Designing an antibody Fv against a DUF2007 protein

Let us begin with the surface the antibody covered: several strands, an adjoining helix and a loop rich in hydrophobic side chains, all on a bacterial DUF2007 domain-containing protein. Every structure and binding outcome here was predicted by computer, and none was measured.

The target sequence: MIQIYSTRLMVEADVIKSILEDNGIRCVLWDSRIGTVYPVIQIRVMVEDEDFEKAEKIIEDYQRENKKNEDGEQINN

The starting Fv: VH: EVQLVESGGGLVQPGRSLTLSCGASGFIFRGYDMHWVRQAPGKGLEWVSGIESGGRDTGYADSVKGRFIISRDNAKNSLYLHMRSLTAEDTALYYCAKEEVFEDSIDLVLDYWGQGTLVTVSS VL: QSVLTQPPSVSAAPGQKVAISCSGSTSNIGGYGVSWYQQFPGTAPKLLLYDNNKRPSGIPDRFSGSKSGTSATLGITGLQTGDEAVYFCSTLDIDLNTLLFGGGTKLTVL

Folding the sequences together gives this model.
């Protein structure tokens, strides 16, 4: 398995996992120990190697849409 | 096959800066955490710095914290170590190393290493 | 001074066996799996074992490992002249927030 994403927030990890699974991608969350060599706790989002590029594109599209929606909130101003 | 090729080492004066590069091939570089490990001549190994697969976090040994900056360019399959305020204690062969995450393991395991690039800090 | 303590050298004849010790503490070997690396002169380290006793693909089963408390051991059986190298133990340390390496043990095959 290969890492597609990481975060310190279980809520974010669960959202990413749900999106990948809705697209038929097998996804597992692995919890890294506190500060292996990094200053914060990391949750690793893992996929099968053959699914990496498909999963990567799905996550990029999701994150782009979330940033776009955040920026678009200024419309009512 | 996994290949890691370091470059950018050389002779520098104390207080100067140097940037090391590592070119990666034979694996999906952007899916793996990467590390720098150094070995002073005739001495053991010292972990220097690490960077998460997407560049989302970085870690540093206390001996280099505030002076060294690790970075990566996933589009170029490249890892960098920006070293400032160099001292004689930074003289070492610098290795680029790939981390592997094993199922049911939380440990930091370096499964492939480059040949190293030599940094010599001397007046 | 290395936090992980290894004997500086060990030796044995071809066909025999050796054990290389690695002594640490509760903040490292006591809480984390141990990896072992093999380094031939003029070359980079190579992963030999991870998670105390697991062999990556291509490492023969004459290389074995164990951990007890805060100490780890690399065992090598059926020694060959090609096993002559320096062997490093490695593990995380929670108090230092770093990856540790032992000082290395030079194996001589006579």
């Amino acid at each position: 398995m290969i890492q597609i994403y990481s975060t310190r927030l279980m809520v974010e990890a669960d959202v990413i996992k749900s999106i990948l699974e809705d697209n038929g991608i097998r996804c597992v969350l692995w919890d890294s120990r506190i500060g292996t060599v990094y200053p914060v706790i990391q949750i690793r989002v893992m996929v099968e190697d053959e699914d990496f590029e498909k999963a990567e594109k799905i996550i990029e599209d999701y994150q782009r849409e979330n940033k776009k929606n955040e920026d678009g909130e200024q419309i009512n101003n | 096959e996994v290949q890691l090729v370091e470059s950018g080492g050389g002779l520098v004066q104390p207080g100067r800066s140097l940037t090391l590069s590592c070119g990666a091939s034979g694996f999906i570089f952007r899916g793996y955490d990467m590390h720098w490990v150094r070995q002073a001549p005739g001495k053991g190994l010292e972990w220097v710095s690490g960077i998460e697969s997407g560049g989302r976090d970085t870690g540093y040994a206390d001996s280099v914290k505030g002076r060294f900056i690790i970075s990566r360019d996933n589009a170029k399959n490249s890892l960098y170590l920006h070293m400032r305020s160099l001292t004689a204690e930074d003289t070492a062969l610098y290795y680029c190393a790939k981390e592997e995450v094993f199922e049911d393991s939380i440990d930091l395991v370096l499964d492939y290493w480059g040949q190293g690039t030599l940094v010599t800090v001397s007046s | 001074q290395s936090v992980l303590t290894q004997p500086p050298s060990v030796s044995a004849a071809p066909g025999q066996k050796v054990a290389i010790s690695c002594s640490g503490s509760t903040s490292n070997i006591g809480g984390y799996g141990v990896s072992w690396y093999q380094q031939f002169p003029g070359t980079a380290p190579k992963l030999l074992l991870y998670d105390n006793n697991k062999r990556p693909s291509g490492i023969p089963d004459r290389f074995s490992g164990s951990k007890s408390g805060t100490s780890a051991t690399l065992g090598i059986t059926g020694l060959q002249t090609g096993d002559e190298a320096v062997y490093f133990c490695s593990t995380l340390d929670i108090d230092l927030n770093t990856l540790l390496f032992g000082g290395g043990t030079k194996l001589t095959v006579l």

Numbering is sequential along each chain, and I will call antibody residues heavy or light. At the start, heavy CDR-H1 lay against target I2 and F52, CDR-H2 met target Q3, S6 and Y38, and CDR-H3 covered target W30, R44 and M46. Each design was built on the best so far, the current lead.

1. Under heavy S53F + heavy E99R + light N97H, predicted affinity went down. Heavy F53 traded serine's hydrogen bond to target Q3 for packing along target Q3 to S6. Heavy E99 had formed a salt bridge with target R44, whereas arginine put two positive charges together, a plausible penalty despite its hydrogen bond to the target G35 backbone. Light H97 stayed peripheral, and the antibody shifted.

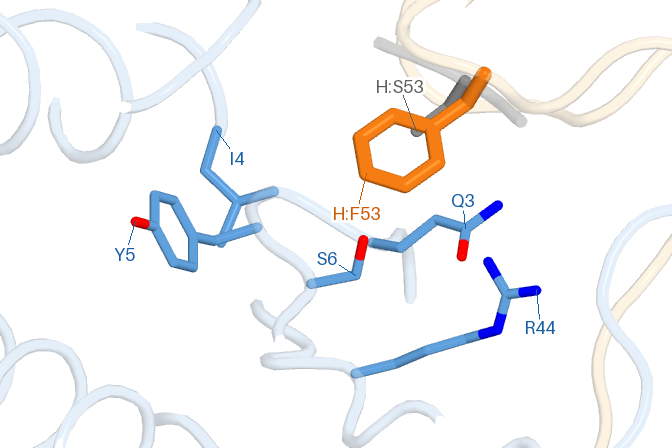
Heavy S53F, with the old side chain gray, the new one orange, and target Q3, I4, Y5, S6 and R44 blue. Each close-up shows one of several predicted models, with close polar atoms joined by dashes; a bond that most other predictions lack is treated as absent in the text.

2. For heavy I28V + heavy G59N, computed binding was weaker than that of the current lead. The smaller valine still rested on target I2 and F52, while asparagine lost glycine's faint contact with target V37 and Y38. The Fv moved, and the heavy I51 backbone no longer bonded to target Y38. Either substitution could have been responsible.

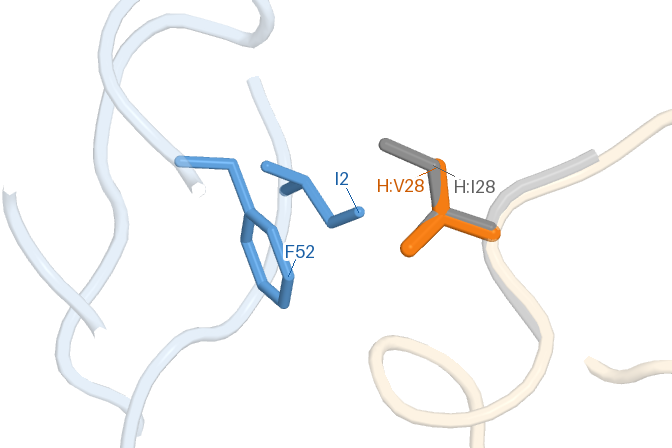
Heavy I28V beside target I2 and F52.

3. With heavy E52D + heavy G59P + light Y32F, the direction of predicted binding was steeply downward. Heavy E52 had hydrogen-bonded to target Q3, S6 and Y38, but in the shifted complex aspartate merely grazed target S6. Being one carbon shorter, it probably lacked the reach. Neither heavy P59 nor light F32 held a lasting contact.

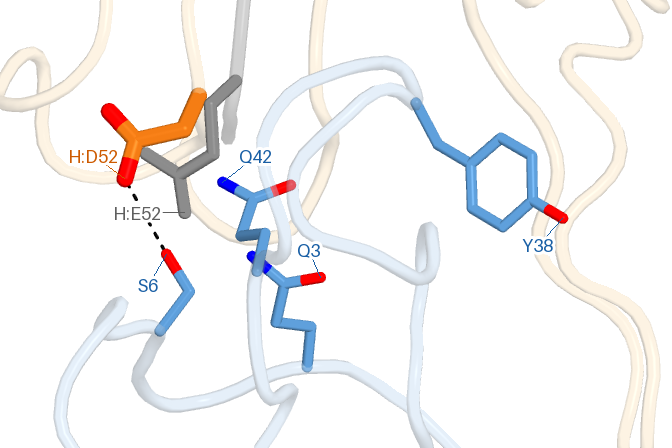
Heavy E52D among target Q3, S6, Y38 and Q42.

4. The heavy D57L + heavy V101F + heavy D104Y design showed better predicted binding and became the current lead. Heavy F101 kept valine's contacts with target W30, R44 and M46, adding packing and a backbone hydrogen bond with target M1. A broad ring seems well suited to that tryptophan and methionine surface. Heavy L57 stayed on target Y38 and V40 and exchanged target P39 for Q42, while heavy Y104 only brushed target R26. Elsewhere, heavy G31, Y32 and R56 gained hydrogen bonds to target Q3, D49 and S6, respectively. We cannot credit any one substitution.

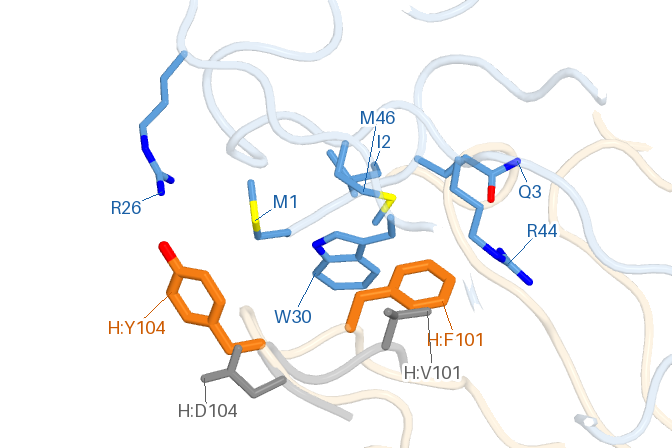
Heavy V101F + heavy D104Y with target M1, R26, W30, R44 and M46.

5. The computed verdict on heavy I28L + heavy Y104W + light L99Y was strongly destabilizing for binding. Leucine still met target I2 and F52, but the new aromatic residues lost their predecessors' marginal contacts with target R26 and V37. The antibody repositioned and shed the recently gained hydrogen bonds from heavy G31, Y32 and R56, which may explain the drop.

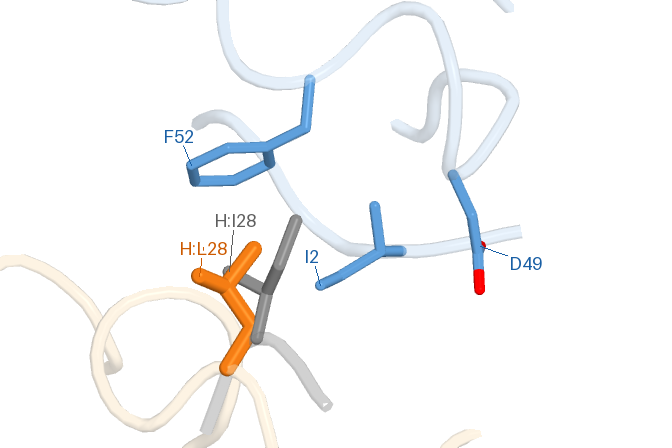
Heavy I28L near target I2, D49 and F52.

6. Given heavy G31Y + heavy Y32K, the design was expected to fall far short of the current lead. Heavy G31 had bonded backbone to backbone with target Q3, and heavy Y32 had lain on target I2 while bonding to target D49. The new complex could not be placed reliably, so I can only suggest that added bulk and a lost ring spoiled this close fit.

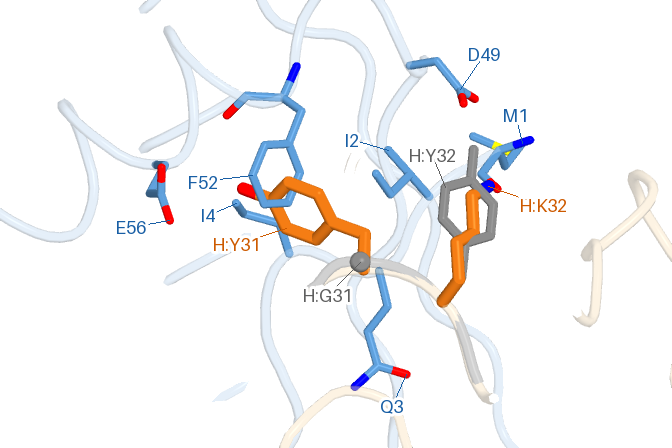
Heavy G31Y + heavy Y32K laid onto the earlier design's pose, with target I2, Q3, D49 and F52.

7. Under heavy S53A + heavy I106P, predicted affinity went up, and both substitutions were carried forward. Alanine packed against target Q3, where serine had made a hydrogen bond. Proline skimmed target I34, as isoleucine had, and also target G35. These contacts do not readily explain the gain, though proline may have steadied the loop.

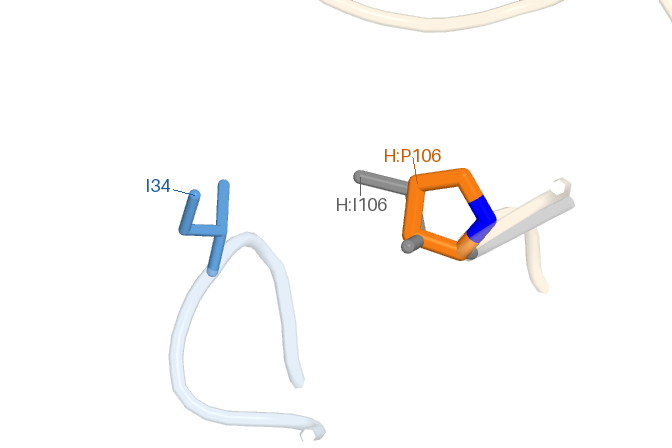
Heavy I106P next to target I34.

8. For heavy Y32S + light N97L + light T98A, modelled binding was weaker than the current lead's. Serine was apparently too small to replace tyrosine: the bond to target D49 disappeared, and little contact with target I2 remained. Light L97 gained packing on target P39, and light A98 stayed at the fringe of target V37.

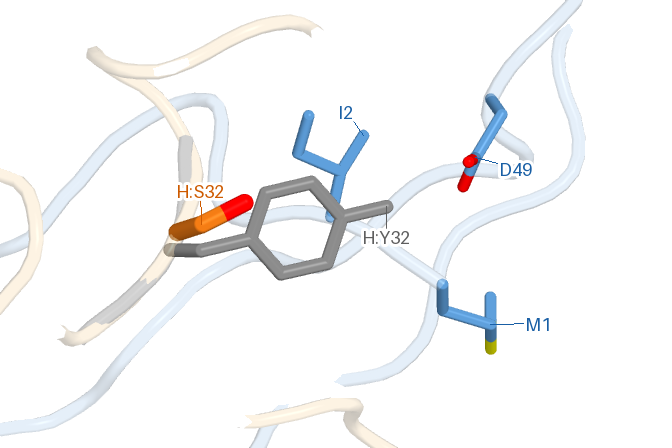
Heavy Y32S with target M1, I2 and D49.

9. With heavy D107G + light G31L + light T98V, predicted binding moved in neither direction, and the current lead stood. The first two positions had no stable contact before or after. Valine, similar in shape to threonine, kept the same glancing contact with target V37.

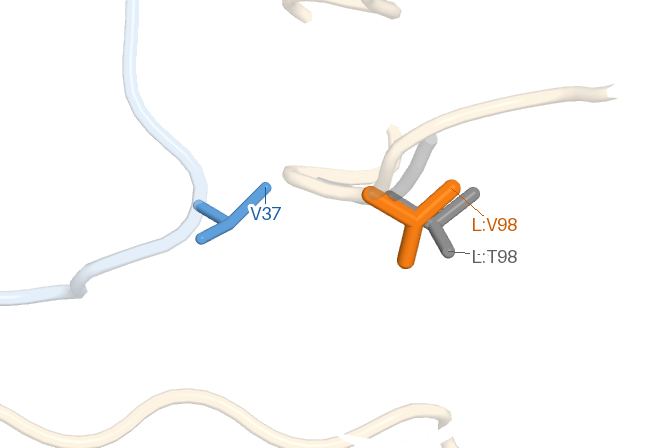
Light T98V beside target V37.

10. The heavy H35M + heavy E52L + heavy F101L design showed poorer predicted binding. Heavy L52 still met target Y38, but its nonpolar side chain could not keep glutamate's hydrogen bond to target Q3. Heavy L101 retained target W30 and M46 but let go of target M1, and heavy M35 remained marginal. The bonds from heavy G31 and Y32 also vanished, so several losses probably contributed.

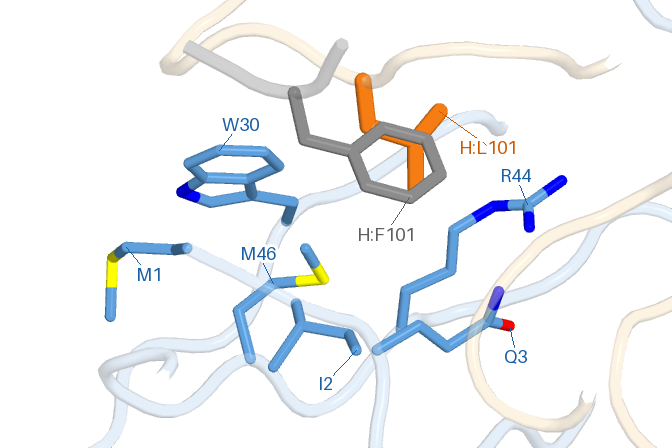
Heavy F101L with target M1, W30, R44 and M46.

11. The computed verdict on heavy D107G + light P56A was neutral for binding, and neither substitution was kept. Neither position engaged the target before or after, which fits that result.

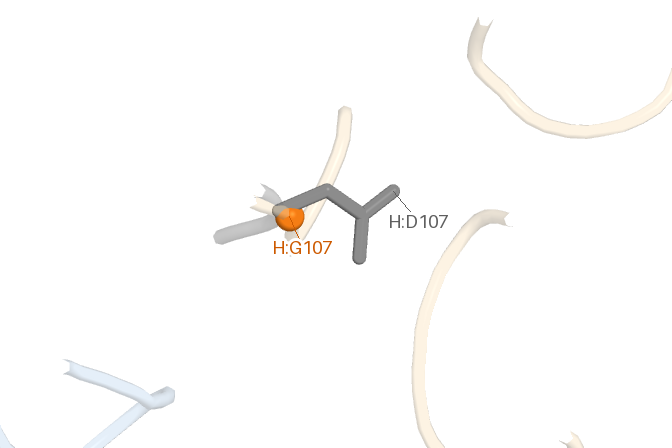
Heavy D107G, with no target residue close enough to draw.

12. Given heavy G31A + heavy G50P, binding was expected to fall well below the current lead's. Alanine packed against target I2 and F52 but lost glycine's backbone bond to target Q3. Proline pressed on target V37 and Y38, where glycine had made little contact, and heavy Y32 lost its bond to target D49. Both glycines may have provided room or backbone freedom that extra packing could not replace.

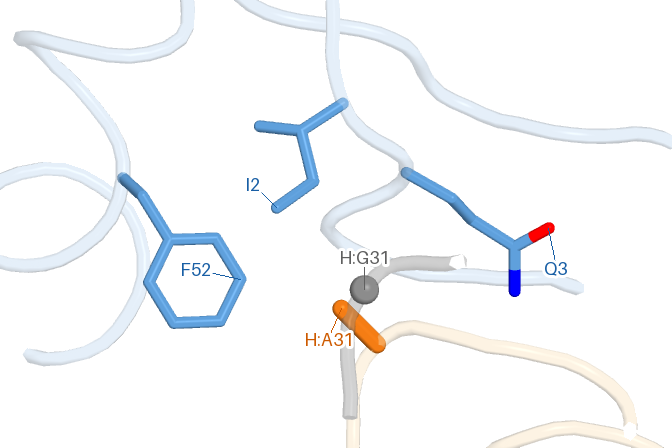
Heavy G31A near target I2, Q3 and F52.

13. Under heavy I51V + heavy L57S + heavy E100Y, predicted affinity rose, giving a new current lead. Heavy L57 had only packed against target Y38, V40 and Q42. Serine kept the first contact and hydrogen-bonded to the target V40 backbone and to target Q42, suggesting that a small hydroxyl suited those polar groups. Heavy V51 lost a backbone bond to target Y38, heavy Y100 made no lasting contact, and heavy F101 lost its bond to target M1. The individual contributions remained unresolved.

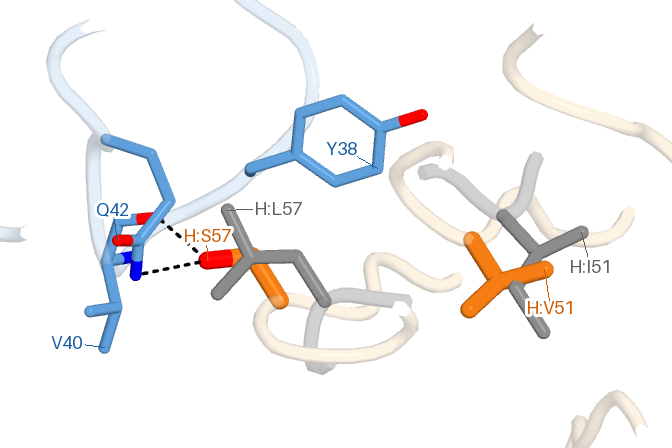
Heavy L57S + heavy I51V with target Y38, V40 and Q42.

14. For heavy I28L + heavy G50F + light T98M, computed binding was much weaker than the current lead's. Heavy L28 and light M98 kept their predecessors' contacts. Heavy F50 added a ring against target V37 and Y38, while heavy D33 lost its packing on target Y38 and heavy S57 its bond to target V40. Crowding of that loop is a reasonable guess, and new bonds to target R33 apparently did not compensate.

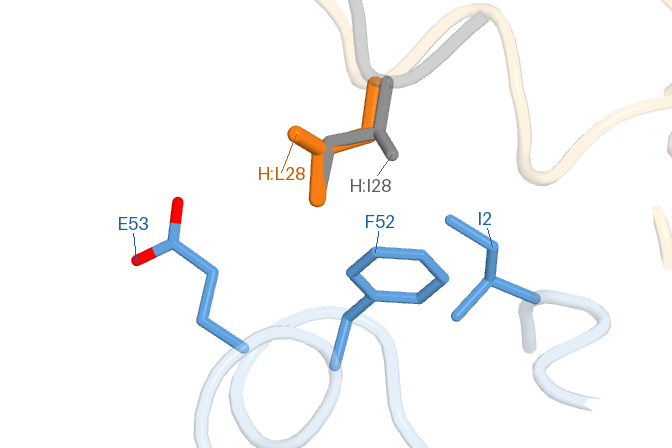
Heavy I28L beside target I2, F52 and E53.

15. With heavy Y104P + heavy P106Y + light G33Y, predicted binding stayed about level, and the current lead was retained. Heavy Y104 had by then settled on target W30 and bonded to the target D31 backbone. Proline lost both contacts, and neither new tyrosine found a steady partner. The contacts do not explain why this cost so little.

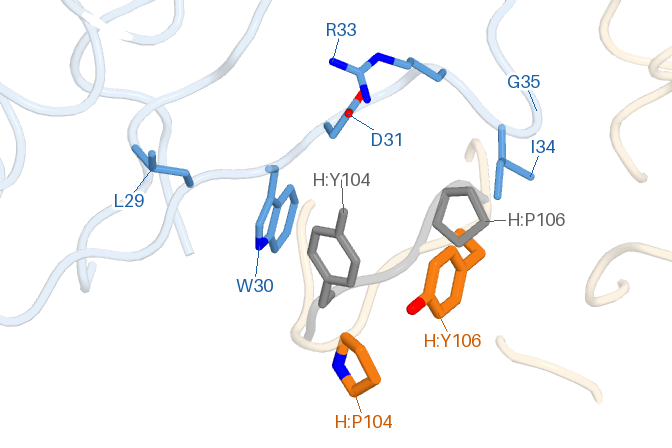
Heavy Y104P + heavy P106Y with target W30, D31, I34 and G35.

The best design overall was design 13, predicted to bind far better than the start. Its substitutions were all in the heavy chain: I51V + S53A + D57S + E100Y + V101F + D104Y + I106P.

Its sequence: VH: EVQLVESGGGLVQPGRSLTLSCGASGFIFRGYDMHWVRQAPGKGLEWVSGVEAGGRSTGYADSVKGRFIISRDNAKNSLYLHMRSLTAEDTALYYCAKEYFFEYSPDLVLDYWGQGTLVTVSS VL: QSVLTQPPSVSAAPGQKVAISCSGSTSNIGGYGVSWYQQFPGTAPKLLLYDNNKRPSGIPDRFSGSKSGTSATLGITGLQTGDEAVYFCSTLDIDLNTLLFGGGTKLTVL

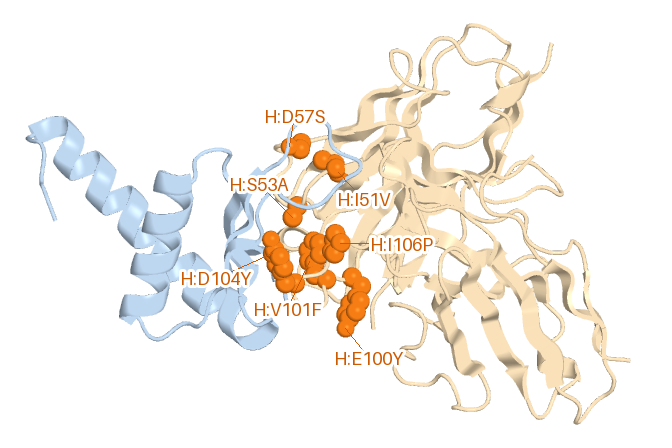
The final complex, with the target pale blue, the Fv pale orange, and side chains that differ from the start as orange spheres.

So what did this target want? Remembering that substitutions always came in groups, the predictions favored an interface carried by the heavy chain. In CDR-H1, that meant isoleucine at heavy 28 against target I2 and F52, glycine at heavy 31 pairing with the target Q3 backbone, and tyrosine at heavy 32 reaching target D49. Heavy R30 and D33 supplied opposite charges to target E56 and R44.

In CDR-H2, they favored a long, polar glutamate at heavy 52, a small alanine at heavy 53 and a hydrogen-bonding serine at heavy 57. In CDR-H3, they favored phenylalanine at heavy 101 across target M1, W30 and M46, while heavy 104, 106 and 107 tolerated some change.

The predictions argued against replacing the glycines at heavy 31, 50 and 59, altering heavy I28, shortening heavy E52 or making it nonpolar, removing the ring of heavy Y32, and placing a positive charge beside target R44.